Mutational analysis of a nanobody against a Micromonosporaceae zinc-finger protein

The target is a transcription factor zinc-finger domain-containing protein from Micromonosporaceae.

Target sequence: MNDSEKFACTSCGQDWQTWYRVRGGGRLFLLCPECDAVWLPGDDRTGPPKHHLGALFGPQPKFFNAWALIEECPAPPAD

Starting nanobody (the binder, numbered sequentially rather than by an antibody scheme): QVKLQQSGGGLVQPGGSLRLSCAASESFTENTIIGWYRQAPGNQRELVATITFSGHKGYADSVKGRFTISRDNAKNTVYLQMNNLEPGDTAVYYCNLYVVVDLFDYVEYWGQGTQVTVSS

Folding the sequences together gives this model.
């Protein structure tokens, strides 16, 4: 169990990087719920985010509500 | 493949109302956002309204309070009620089904478009 190793959002500093996935999908990513910053598999989670939720599904205005397409997940098992 | 069949539209005077319909060939799912876009000549296509599977609605600032998106799940149909129409609302309107399968794996389905013309 290693869930005590939370990573703060390096963009806004106001929340944690939390695991999410697309509803019905299998790929996981990290997201800050406060500012929508995204870290993809292979990104340096201690560095600045390279992605944003609003751009994951093409450039979309905020009222598109990309949040409706994703769901929070438990942290993946360590492998 | 989802097919989207649009109906409604036409010519209306300023201040008037129209309702657009968009019938889908399949049921809506949780991984879907339904939208209405419009495109006037010489402009880029713009998103004006969305509805999620759970029923949350969103609107561009230019149409808030005048347009209402809704759907009837039994008929697999989405609607755009457009009230107090202005000449600036003149455009071809497209319904859109945005379906996300996984991270970086999405598809869009588009209706054929319907013309809305607001002119005195």

All structures and binding outcomes described here are computed predictions, and none has been measured.

Round 1 introduces Y98H and F104Y into CDR3 of the starting binder. Y98 lies against target F57, F64 and L69 and hydrogen-bonds to the F57 backbone, while F104 touches target L40 and L56. The predicted effect is strongly negative. The variant cannot be placed reliably on the target, so its contacts are unknown. A smaller, more polar histidine may suit the hydrophobic surroundings of position 98 poorly, although this round alone cannot separate the mutations.

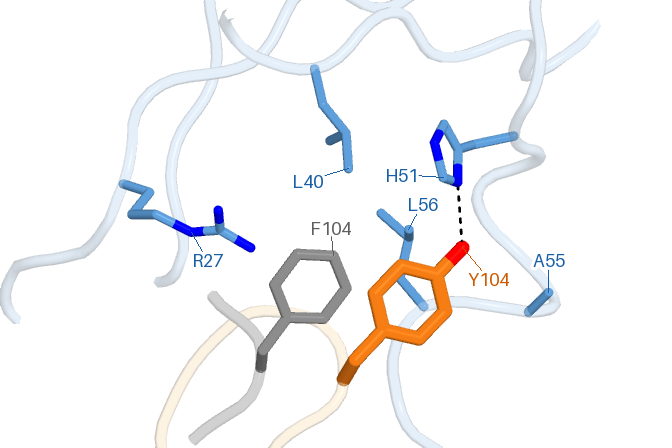
Binder F104Y, with the old side chain in gray, the new one in orange, and target residues including L40, H51 and L56 in blue. Each close-up shows one of several predicted models, with close polar atoms joined by dashes; the text counts only contacts that most of the models share.

Round 2 applies L103I, F104I and Y106S to the starting design. Binder L103 contacts target R27, F29, L40 and L56, F104 shares L40 and L56, and Y106 rests on target F57. The variant ranks worse. The binder shifts, with I103 losing target R27 but reaching P41 and F57, I104 trading target L56 for R27, and S106 making no lasting contact. Removing the aromatic rings plausibly leaves this hydrophobic surface less well covered.

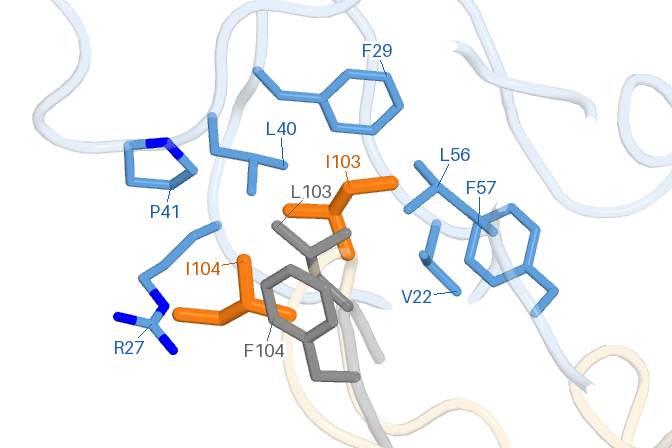
Binder L103I and F104I near target R27, F29, L40 and L56.

Round 3 pairs Y98F with F104Y, again replacing the tyrosine on target F57, F64 and L69 and the phenylalanine on target L40 and L56. This design ranks better than the start and becomes the current lead. F98 keeps the packing without the hydrogen bond, Y104 retains only target L40, and binder N31 gains target R23. Either mutation could supply the gain. However, this variant differs from that of round 1 only at position 98, so phenylalanine is clearly preferred to histidine there, probably for its nonpolar ring.

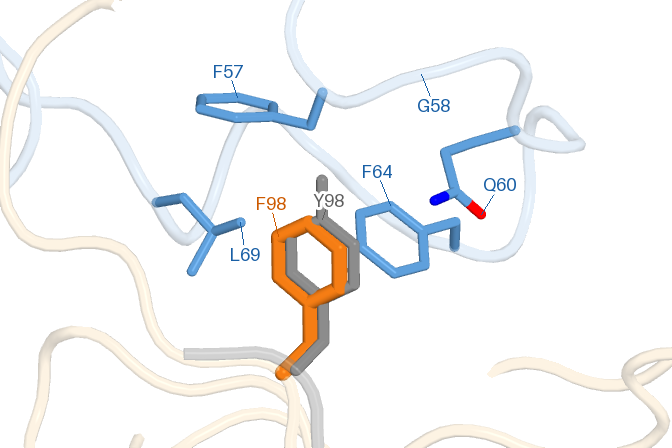
Binder Y98F beside target F57, F64 and L69.

Round 4 makes Y59N, F98V and Y104I in the current lead. Binder Y59, in CDR2, grazes target F63, F98 sits against target F57, F64 and L69, and Y104 touches target L40. The result ranks far worse. No dependable binding arrangement emerges. Valine may be too short to replace the ring at position 98, but the other mutations could also contribute.

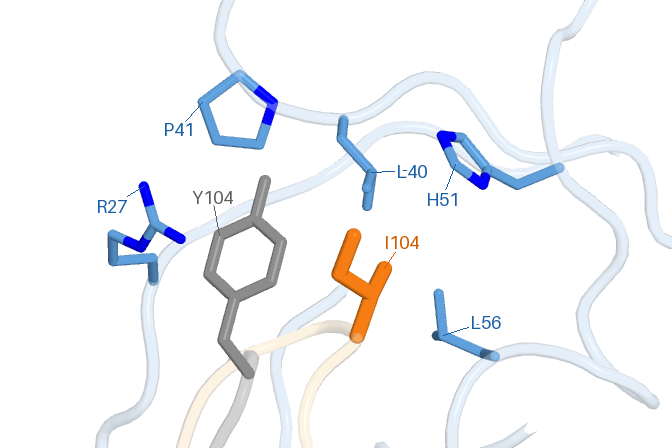
Binder Y104I near target L40, H51 and L56.

Round 5 combines Y59H, Y104I and Y106E, replacing tyrosines that respectively brush target F63 and lie on target L40 and F57. A large negative effect is predicted. I104 contacts target L40 and L56, but E106 scarcely reaches F57, and binder T50 loses its hydrogen bond to the target F63 backbone. One likely cost is the exchange of an aromatic partner for a carboxylate beside target F57.

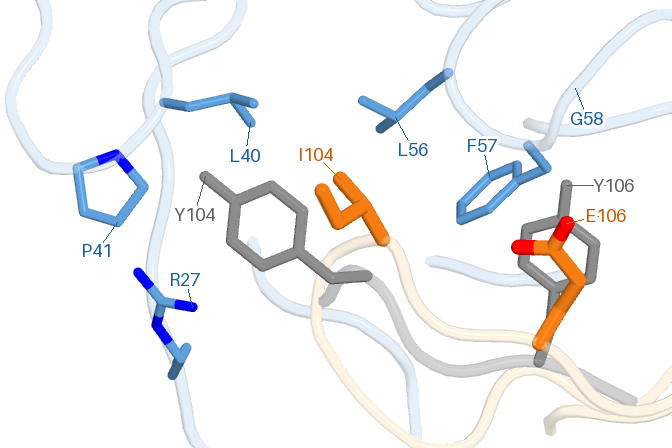
Binder Y104I and Y106E with target L40, L56 and F57.

In round 6, the binder receives G58R and V101A. Its G58 has only marginal contact with target F63, as V101 does with target V22, G24 and G25. The pair ranks much worse than the current lead. R58 reaches target F63 and N65, while binder T50 stops packing against F63 and binder N31 leaves target R23. The long arginine may disturb existing CDR2 packing even as it adds contacts of its own.

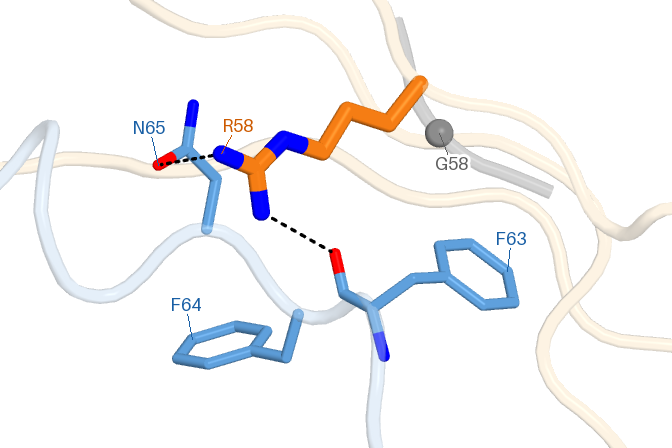
Binder G58R next to target F63, F64 and N65.

Round 7 tests V100P and Y104R. Binder V100 nestles among target V22, F57 and L69, and Y104 leans on target L40. The predicted effect is sharply negative, and the modelled complex is too uncertain to interpret. Proline could distort the CDR3 backbone, and arginine could fit poorly beside a leucine, but neither explanation is tested alone.

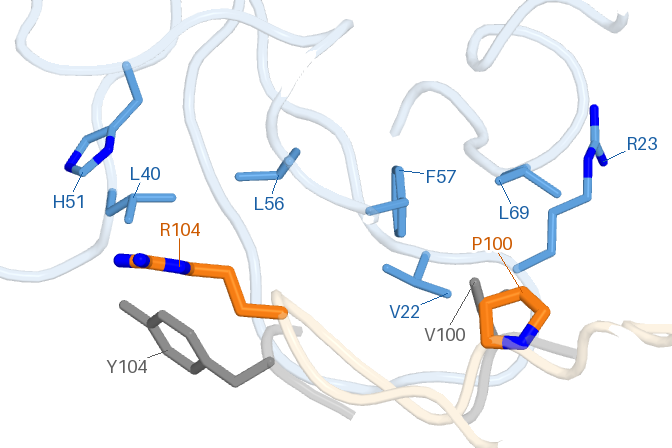
Binder V100P and Y104R with target V22, L40, F57 and L69.

Round 8 brings together T32I and Y104E. Binder T32, in CDR1, only skims target L69, whereas Y104 packs against target L40. The ranking is essentially unchanged, and the current lead is kept. I32 remains peripheral, and E104 has little contact with L40. Unless the mutations offset each other, this suggests that a ring at position 104 is dispensable in this background.

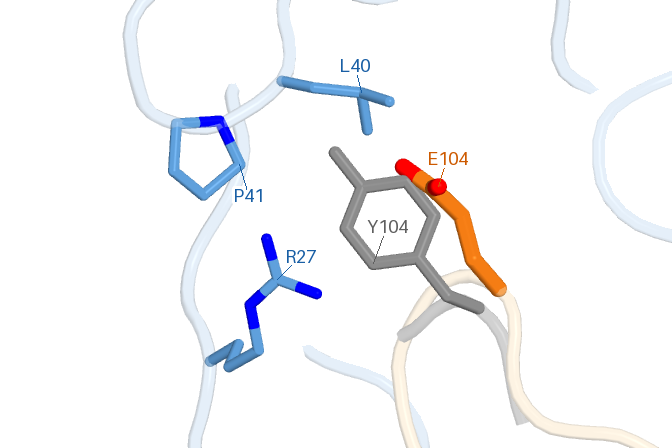
Binder Y104E near target R27, L40 and P41.

Round 9 introduces T50F, Y104A and Y106K. Binder T50 touches target F63 and F64 and hydrogen-bonds to the F63 backbone, while Y104 and Y106 cover target L40 and F57, respectively. This combination ranks far worse. It yields no trustworthy placement on the target. Phenylalanine cannot make the threonine's hydrogen bond and may be too bulky, and losing both tyrosines could add to the cost.

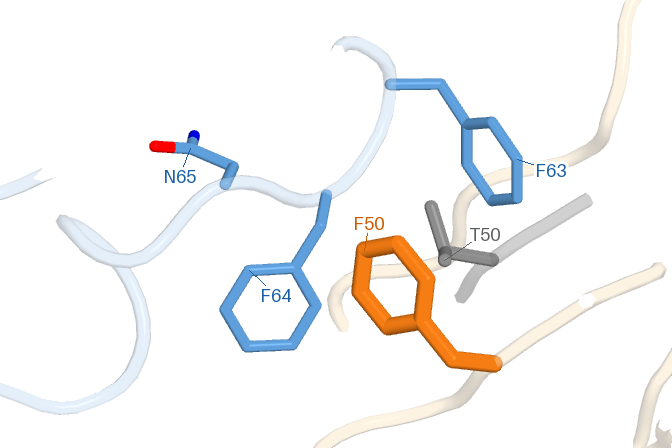
Binder T50F beside target F63, F64 and N65.

Round 10 makes V100F and Y104H, changing the valine that meets target V22, F57 and L69 and the tyrosine on target L40. The predicted effect is large and negative. No contacts can be assigned with confidence. Since position 104 appears to accept even glutamate, crowding by a large ring at position 100 is the more plausible cause.

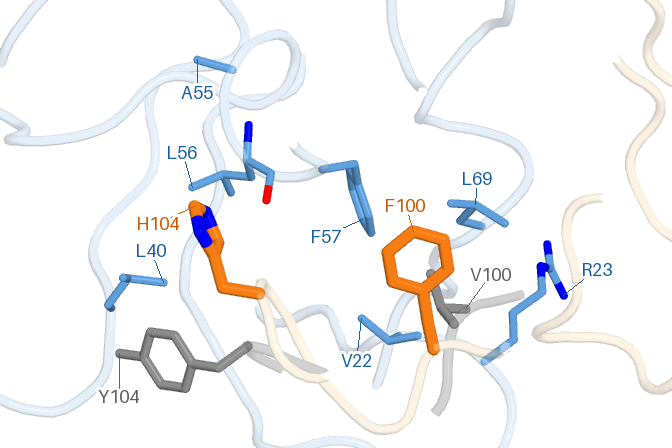
Binder V100F and Y104H with target V22, L40, F57 and L69.

Round 11 joins I33V with T50I. Binder I33 contacts target F64 and L69, and T50 supplies both packing and a backbone hydrogen bond at target F63. The design ranks much worse. Both new side chains keep their packing partners, but I50 cannot form the hydrogen bond, and binder L47 and T52 lose target F64 and N65, respectively. New contacts elsewhere, including a salt bridge from binder D102 to target R27, apparently do not compensate. The missing hydroxyl and the shorter residue 33 may both matter.

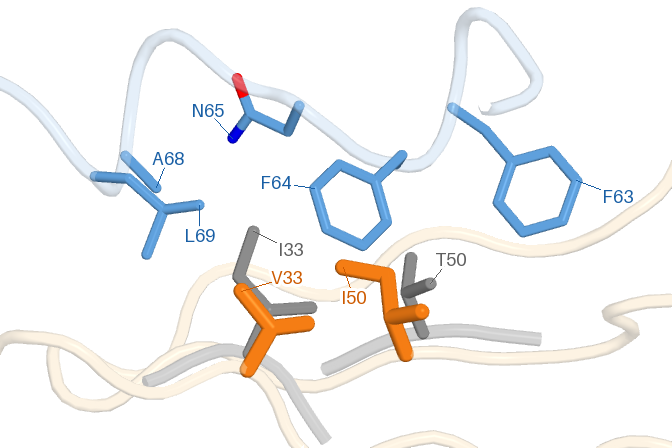
Binder I33V and T50I against target F63, F64 and L69.

Round 12 comprises G58N, L103I and Y104F. Binder G58 is just within reach of target F63, L103 contacts target R27, F29, L40 and L56, and Y104 touches L40. Here the predicted effect is negative. N58 packs against target F63 as binder T50 ceases to, and I103 loses target L56. F104 adds target H51 and L56, including a hydrogen bond between its backbone and that of L56. Disturbed packing around position 58 or 103 may outweigh those gains.

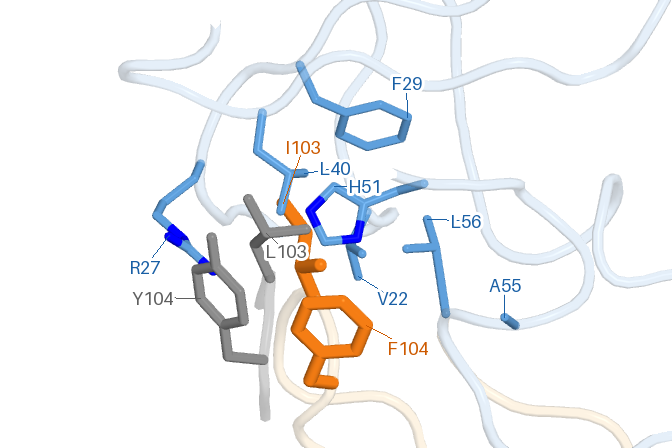
Binder L103I and Y104F near target F29, L40, H51 and L56.

Round 13 tests V101L and L103Y. Binder V101 lightly brushes target V22, G24 and G25, while L103 lies across target R27, F29, L40 and L56. The variant ranks better and is carried forward as the current lead. L101 stays peripheral, whereas Y103 keeps the leucine's partners, adds target P41 and hydrogen-bonds to R27. Binder D102 gains a salt bridge to R27, and Y104 gains target H51 and a backbone hydrogen bond with target L56, although some contacts lapse, including that of binder F98 with target L69. Tyrosine plausibly suits a hydrophobic patch with a polar edge, but a contribution from L101 cannot be excluded.

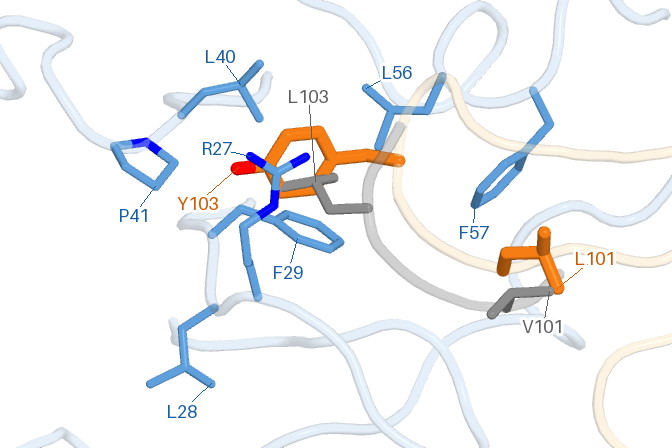
Binder L103Y and V101L with target R27, F29, L40 and P41.

Round 14 applies I33V and Y103F to this lead, in which I33 meets target F64 and L69 and Y103 both packs against and hydrogen-bonds to target R27. A negative effect is predicted. V33 and F103 retain their packing partners, but the hydrogen bond is gone. As in round 11, which shares I33V, binder L47 and T52 lose target F64 and N65. The cost could therefore come from either the lost hydroxyl or looser packing around position 33.

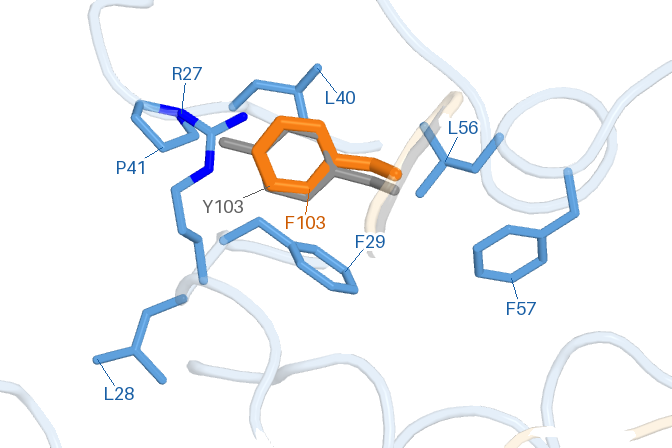
Binder Y103F among target R27, F29, L40 and P41.

In round 15, the mutations are Y59D, F98V and Y106Q. Binder Y59 grazes target F63, F98 contacts target F57 and F64, and Y106 lies on target F57 and G58. The resulting design ranks far worse. V98 has no persistent contact, and binder T50 loses its hydrogen bond and its contact with F64, although Q106 still touches F57 and bonds to the target L56 backbone. Together with round 4, this suggests that valine underfills position 98, though neither round isolates it.

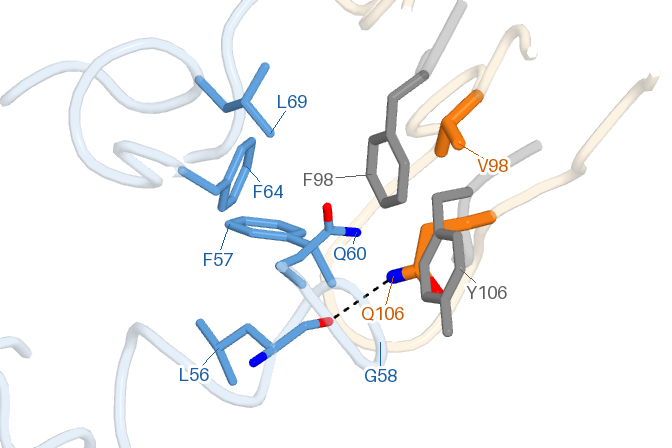
Binder Y106Q and F98V near target L56, F57 and F64.

Round 16 makes T52N and D102E. Binder T52 touches target N65 and A68, while D102 contacts target G26 and holds target R27 through a backbone hydrogen bond and a salt bridge. The predicted effect is strongly negative. N52 keeps only A68, E102 merely skims target V22, and binder Y103 also loses its hydrogen bond to R27. Glutamate preserves the charge, so its extra methylene probably spoils the geometry, although T52N may share responsibility.

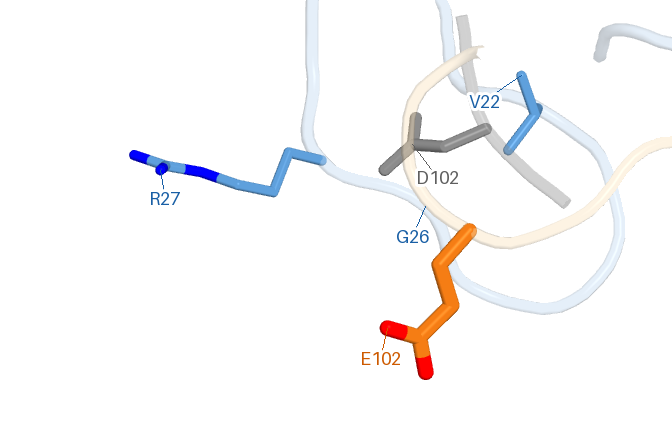
Binder D102E beside target V22, G26 and R27.

Round 17 combines H56R, K57T and V100A. Binder H56 has slight contact with target N65, K57 has no consistent partner, and V100 touches target V22, F57 and L69. The predicted effect is positive, making this the current lead. R56 remains marginal and T57 unengaged. A100 gives up V22 but keeps F57 and L69, while binder F98 regains target L69 and binder N31 regains target R23. A smaller residue at position 100 may let the loop settle, though the CDR2 mutations could also help in ways the contacts do not show.

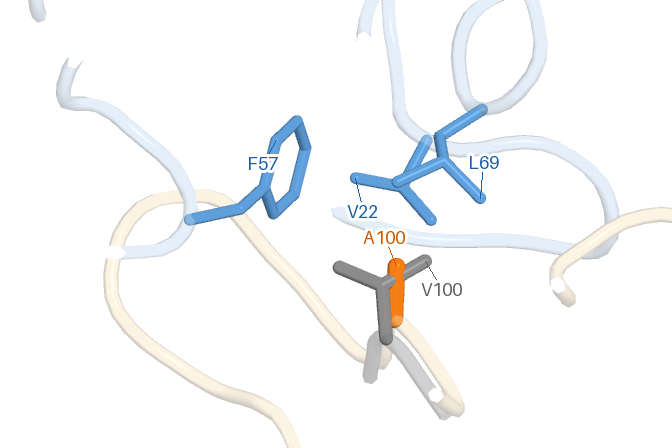
Binder V100A among target V22, F57 and L69.

Round 18 adds G58N and Y103I to that design. Binder G58 hardly meets target F63, while Y103 spans target R27, F29, L40, P41 and L56 and hydrogen-bonds to R27. The variant ranks worse and is set aside. I103 loses P41, L56 and the hydrogen bond. N58 packs against F63, but binder T50 loses its bond to that residue's backbone and its contact with target F64. As in round 12, crowding at position 58 and reduced reach at position 103 are both plausible causes.

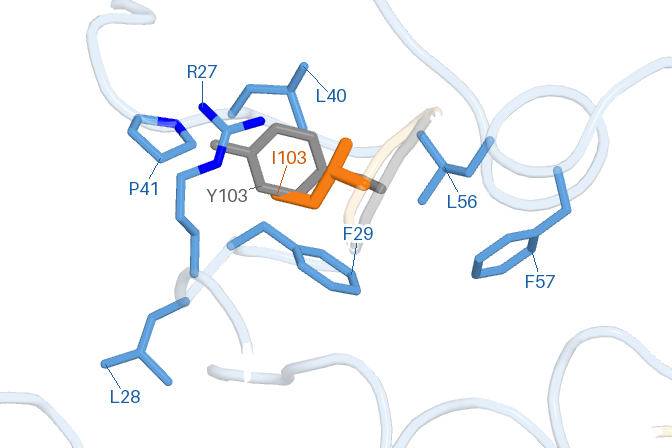
Binder Y103I with target R27, F29, P41 and L56.

The best design overall is that of round 17, carrying H56R, K57T, Y98F, V100A, V101L, L103Y and F104Y. It ranks far better than the starting nanobody, and its interface is predicted with confidence.

Final sequence: QVKLQQSGGGLVQPGGSLRLSCAASESFTENTIIGWYRQAPGNQRELVATITFSGRTGYADSVKGRFTISRDNAKNTVYLQMNNLEPGDTAVYYCNLFVALDYYDYVEYWGQGTQVTVSS

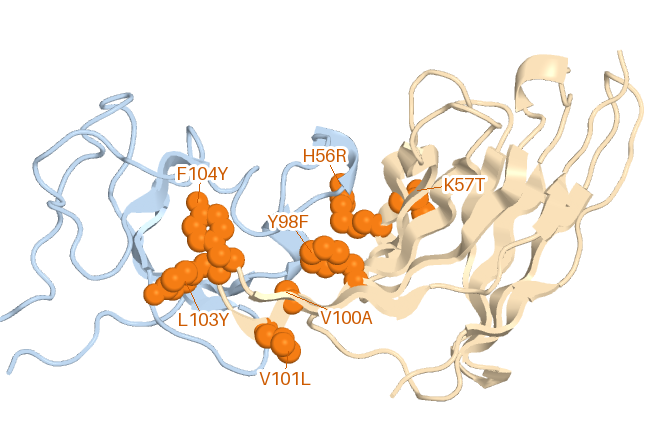
The whole final complex, with the target in pale blue, the binder in pale orange and side chains that differ from the start as orange spheres.

The predictions favor a binder that covers the hydrophobic surface at target F57, F64 and L69 with side chains of well-matched size: isoleucine at 33, phenylalanine at 98, a small residue such as alanine at 100, and tyrosine at 106. Around target F63, N65 and A68, they favor keeping binder T50 with its backbone hydrogen bond, T52, and glycine at 58. Framework residues L47 and A60 also contact target F63, but are not varied here.

At target R27 and the neighboring F29, L40, P41 and L56, the predictions favor a short acidic aspartate at binder position 102 and a tyrosine at 103, which offers both a broad ring and a hydroxyl. Binder Y104 contacts target L40 and hydrogen-bonds to target H51 and L56 in the final model, although this position appears more tolerant.

The predictions disfavor histidine or valine at binder position 98, proline or phenylalanine at 100, glutamate at 102, isoleucine at 103 and nonaromatic polar residues at 106. Designs also rank worse with valine at 33, a larger hydrophobic residue at 50, an added side chain at 58, or a replacement for Y59. Most of these preferences are inferred from mutations made in combination, so they are firmer as a pattern than as rules for single positions.